A phenylalanine on a helix of holo-[acyl-carrier-protein] synthase from Azoarcus sp. marked the meeting point of two kinds of surface, a hydrophobic patch and a group of charged side chains. A nanobody was modelled against this site and altered one replacement at a time. All structures and outcomes described here were computed, and none was tested in the laboratory.

Target sequence: MIHGIGTDIVHIARIRTSLERHGERFAERILAESEREAWRASRDPARFLAKRFAAKEAFGKALGTGVAVPATLHAVAVDHDALGKPLYRYGDGLQTYLDDRRLNAHLSLTDENDYVVAFAVIETR

Starting nanobody, numbered sequentially rather than by an antibody scheme: QVQLVESGGGLVQPGGSLRLSCAASGFDFFDYVMAWFRQAPGKEREGVSWLLVFIDRATYVDSVKDRFTISRHNANNTVYLQMNMLKPEDTAIYYCAAFSSDVGSFKAEAADYWGQGTQVTVSS

Predicted starting complex, target first:
């Protein structure tokens, strides 16, 4: 059954401006440790960050907690399967939280020119 | 030494507007969530709006959405709350608060710093 849904839209230029102003410190506020290598290798760092931020905001809305303990920006990561489909990964605390409640999350991401949209669905197993 | 100083409160008629200011000093503004709380007589202090400063992302409780706007100036460490279409129910002491860098609980108990409060009274 559906536990919750969340969507978020991010203007990439706003991310780019913040990244230019604050450098890697800005990226570190958004990225889980596991995401930092991929970000440094990215051809479009601002778009990468926009996608990750949108995905994590959408997750928090779907969970109903917002981006807050247990689902902080660092506790949620975005990964991809063998076909390139985006999916969520979690730090140990958040993983336990979800397992205890039998929750599974799904992620869809899209971007167009200036914007990124993320959509999250959390369901009970 | 951290200071949060609110100003801009006062008496206003229903339907009117006020702009509250919170001048912040003594900490790195970028690393915080800045928030407005309010406390009506006989009620618990409740969150109104939050600003995730590092990315300028605003959140609001439903009762003030579309009427209140939280913002900040880039040139100074000041947070604003623009309050439009004010109702008698908005009467309260309004407090500025700061929460540390992990976007955590929006509960009053989790705030690191508080201002002194500024009174807003909406009455005919």

That phenylalanine, target Phe53, lay against Ile55 and Arg57 of the binder's CDR2 loop. Binder Phe54 covered the adjoining hydrophobic surface, while Arg57 formed salt bridges with target Asp8 and Glu57. In CDR1, Phe30 rested on a target helix, and Asp28 and Asp31 paired with that helix's Arg25. This design was the first baseline.

The S101L variant, in CDR3, ranked lower. Binder Ser101 had only grazed target Arg29, and with leucine the nanobody could not be placed reliably. A larger, nonpolar side chain may have been a poor neighbor for the charged arginine.

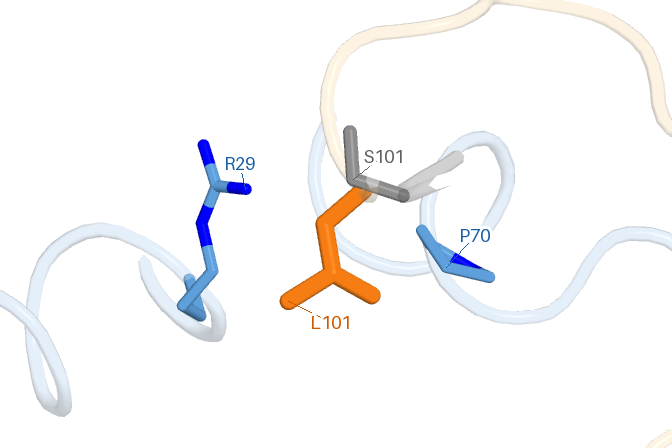
S101L beside target Arg29 and Pro70, with the old side chain gray, the new one orange and target residues blue. In every panel, a dashed line is a polar contact in that particular model; the discussion ignores those that don't recur across predictions.

I55F, in CDR2, was strongly disfavored by the calculation. Isoleucine had nestled against target Ile15, Phe26 and Phe53, with a backbone hydrogen bond to Arg14, whereas the variant had no dependable binding mode. Both side chains are hydrophobic, so the difficulty was probably the size and shape of the ring.

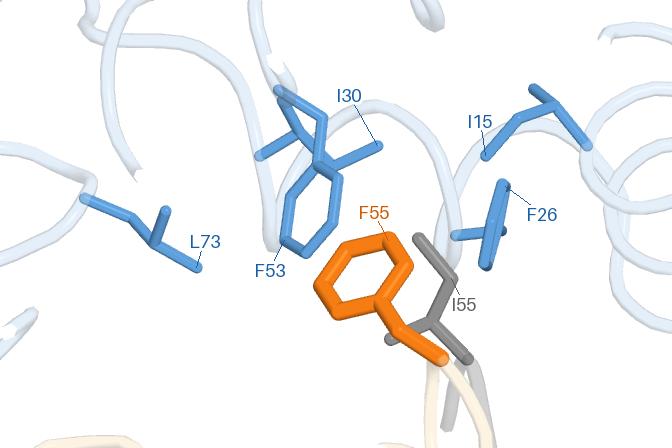
I55F among target Ile15, Phe26, Ile30, Phe53 and Leu73.

D31P, in CDR1, was expected to give a much weaker binder. Aspartate had formed a salt bridge with target Arg25, which proline cannot do, and the variant's placement was uncertain. Proline also restricts the backbone, so lost charge and altered loop shape could both have contributed.

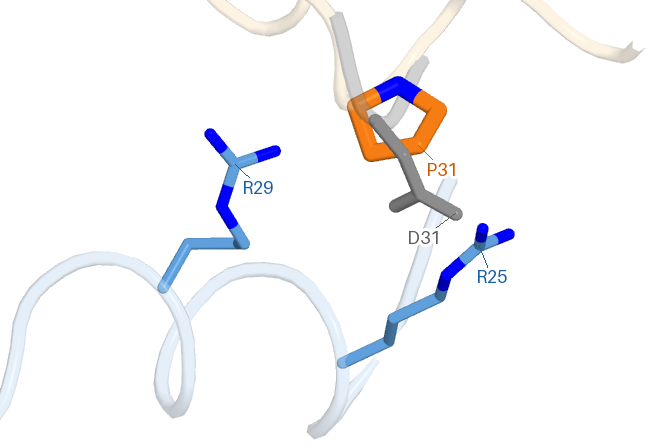
D31P laid onto the baseline's pose, with target Arg25 and Arg29.

With F54M, the design was inferior by the score. The binder's ring had lain against target Phe26, Arg29, Ile30 and Leu73; methionine yielded no well-defined complex. A flexible chain presumably covered this broad surface less well than a flat, rigid ring.

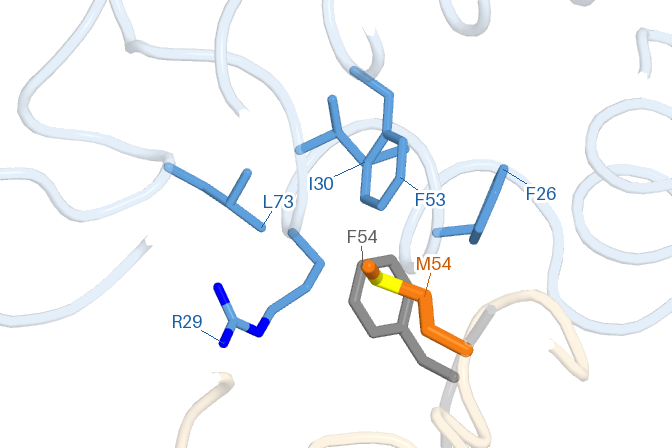
F54M with target Phe26, Arg29, Ile30, Phe53 and Leu73.

The calculation disfavored D56G, in CDR2. Binder Asp56 had made only marginal contact with target Arg14, yet glycine left the docking uncertain. Removing a negative charge near the arginine, or loosening the backbone between binder Ile55 and Arg57, might account for this.

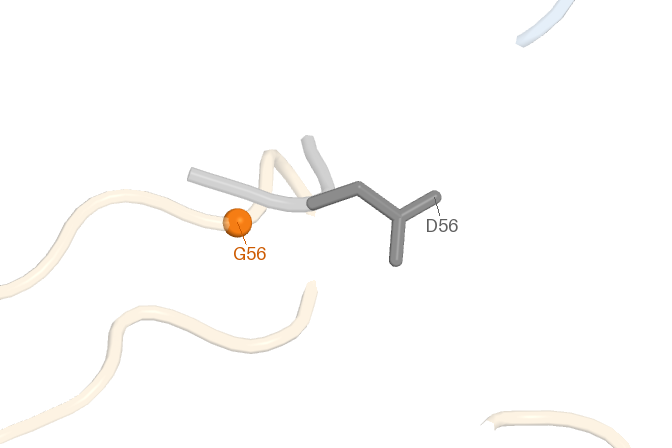
D56G, with no target residue near enough to be drawn.

L52M, also in CDR2, ranked higher and became the baseline. Leucine had merely brushed target Arg29, while methionine settled against target Phe53. Its longer, unbranched chain apparently reached hydrophobic surface that leucine could not.

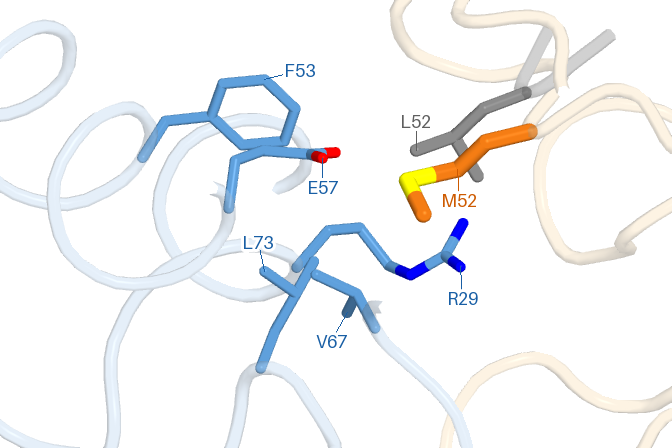
L52M with target Arg29, Phe53, Glu57, Val67 and Leu73.

S101E left the ranking about the same and was not kept. Like serine, the binder's glutamate only skimmed target Arg29. Although the charges were complementary, no salt bridge appeared, which may be why nothing was gained.

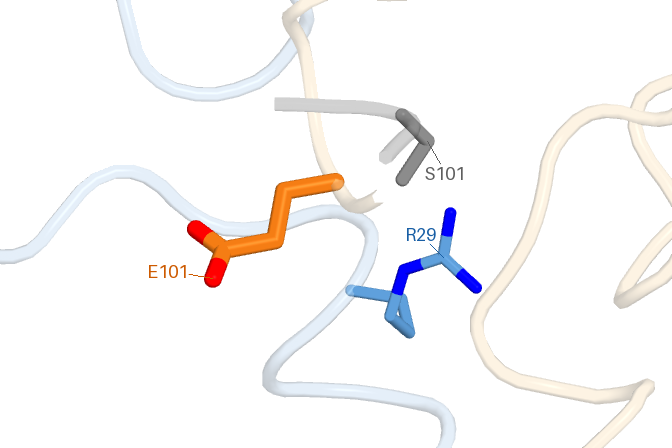
S101E beside target Arg29.

V103T, in CDR3, was superior by the score and was carried forward with Met52. Valine and threonine both lay at the fringe of target Val69. Elsewhere, binder Arg57 came close to target Arg14, as it had in the starting design, but like charges offer no obvious benefit. The contacts did not explain the improvement.

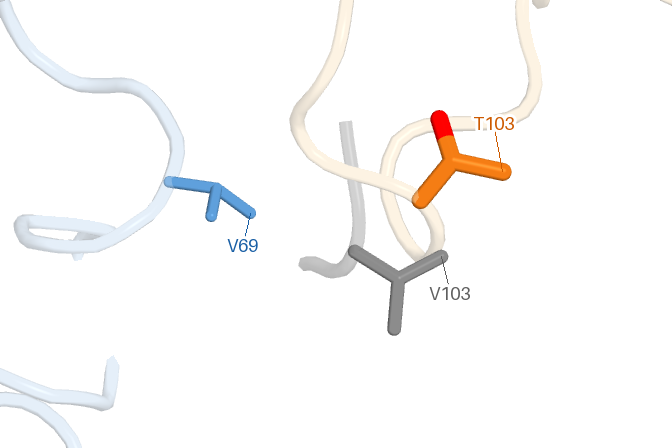
V103T beside target Val69.

The calculation was essentially indifferent to D28N, and aspartate stayed. The salt bridge from binder Asp28 to target Arg25 gave way to a glancing contact. That pairing seemed dispensable, perhaps because binder Asp31 engaged the same arginine.

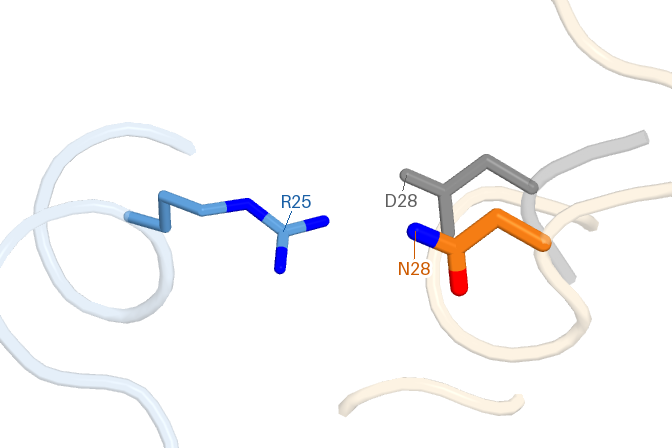
D28N beside target Arg25.

The S101W variant was expected to be a weaker binder. In the current baseline, Ser101 formed a hydrogen bond with target Arg29. Tryptophan leaned against that arginine instead, and binder Arg57 lost its packing against target Phe53. The new contact apparently did not repay these losses.

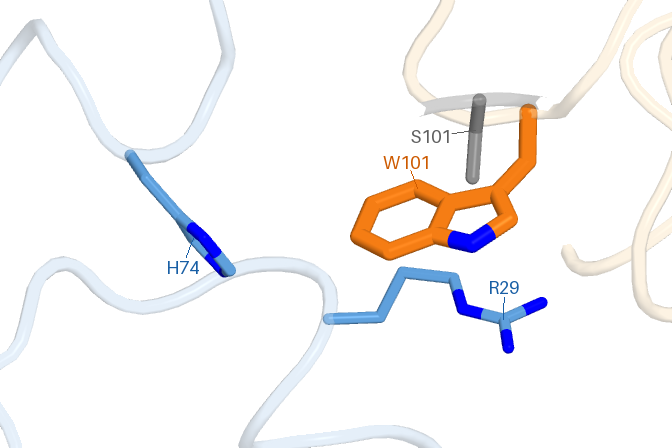
S101W with target Arg29 and His74.

F106Y, in CDR3, was favored by the calculation and joined Met52 and Thr103 in the baseline. Both rings rested on target Ala68, so the contacts did not reveal the reason. Tyrosine's hydroxyl may have suited a partly exposed position while preserving the aromatic face.

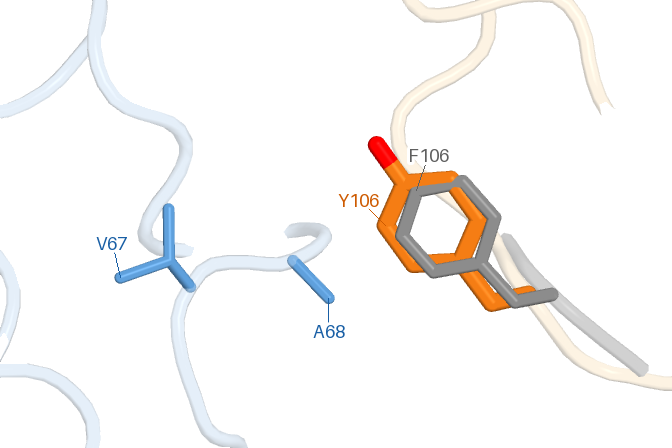
F106Y with target Val67 and Ala68.

Y106I, at the same position, ranked far lower. Tyrosine's contact with target Ala68 disappeared, and isoleucine found no lasting partner. The main-chain hydrogen bond between binder Gly104 and target Val69 was also lost, suggesting that the ring had helped hold this stretch of CDR3 against the target loop.

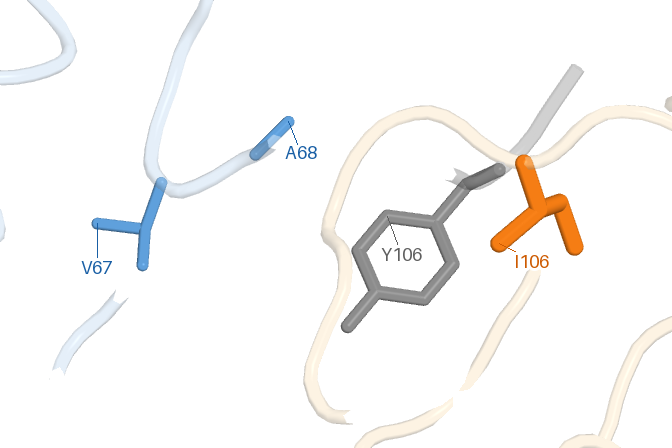
Y106I with target Val67 and Ala68.

By the score, S105T was inferior to the baseline. Either binder residue made only faint contact with target Val69, leaving the result unexplained at the interface. Threonine's branch might have disturbed the local conformation of CDR3.

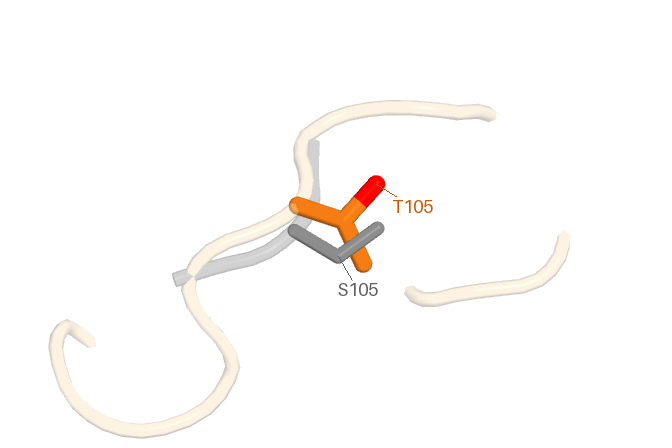
S105T, with no target residue close enough to be shown.

F30Y, in CDR1, was disfavored by the calculation. Tyrosine retained the packing against target His22 and Arg25 and the backbone hydrogen bond to Arg29, but lost contact with target Phe26. Binder Arg57 also ceased to lie near target Lys61, hardly an obvious penalty. The hydroxyl was perhaps unwelcome beside the hydrophobic patch, although the same chemical change had helped at binder position 106.

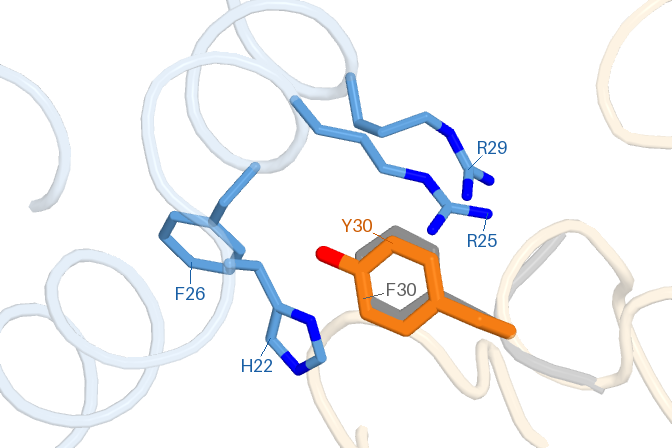
F30Y with target His22, Arg25, Phe26 and Arg29.

D56G, tried again on the current baseline, once more ranked lower. This time the complex could be placed, and glycine, like aspartate, just reached target Arg14. With no distinct contact lost, an effect on loop flexibility or longer-range attraction remained plausible but unproven.

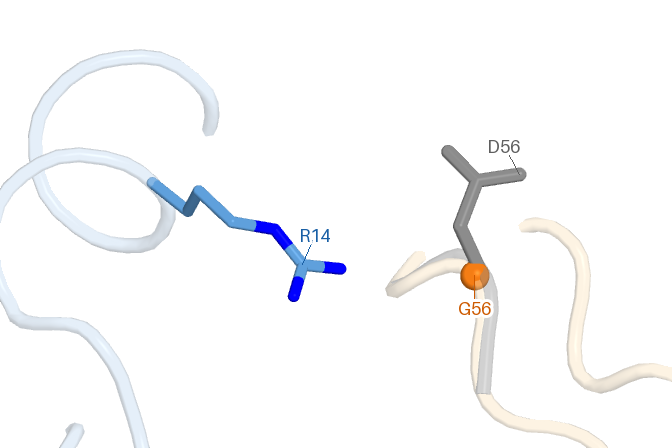
D56G beside target Arg14.

The best design combined L52M, V103T and F106Y. It ranked far higher than the starting nanobody, and its interface was predicted with moderate confidence.

Final sequence: QVQLVESGGGLVQPGGSLRLSCAASGFDFFDYVMAWFRQAPGKEREGVSWLMVFIDRATYVDSVKDRFTISRHNANNTVYLQMNMLKPEDTAIYYCAAFSSDTGSYKAEAADYWGQGTQVTVSS

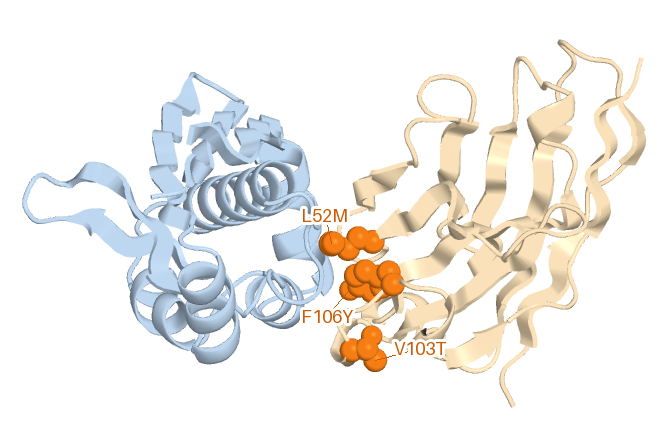
The final complex, with the target pale blue, the binder pale orange and the side chains that differ from the start as orange spheres.

The predictions favored a binder whose CDR2 closely fitted the hydrophobic patch around target Phe26 and Phe53. This meant an aromatic ring at binder position 54, a compact branched chain at 55, and a flexible methionine at 52, which in the final complex reached target Phe53 and Val67. Beside them, aspartate was preferred to glycine at 56. Binder Arg57 bridged to target Asp8 and Glu57 despite nearby positive charges, although it was never itself varied.

On the flanks, the calculations favored Phe30 and Asp31 in CDR1, facing the helix that bears target Arg25, while the charge at binder position 28 appeared optional. In CDR3 they favored threonine at 103, serine at 105 and an aromatic residue at 106, preferably tyrosine, with the Gly104 backbone bonded to target Val69. Binder position 101 accepted serine or glutamate. The replacements to avoid in the binder were bulky hydrophobic residues at 101, a ring at 55, tyrosine at 30, proline at 31, and loss of the ring at 54 or 106.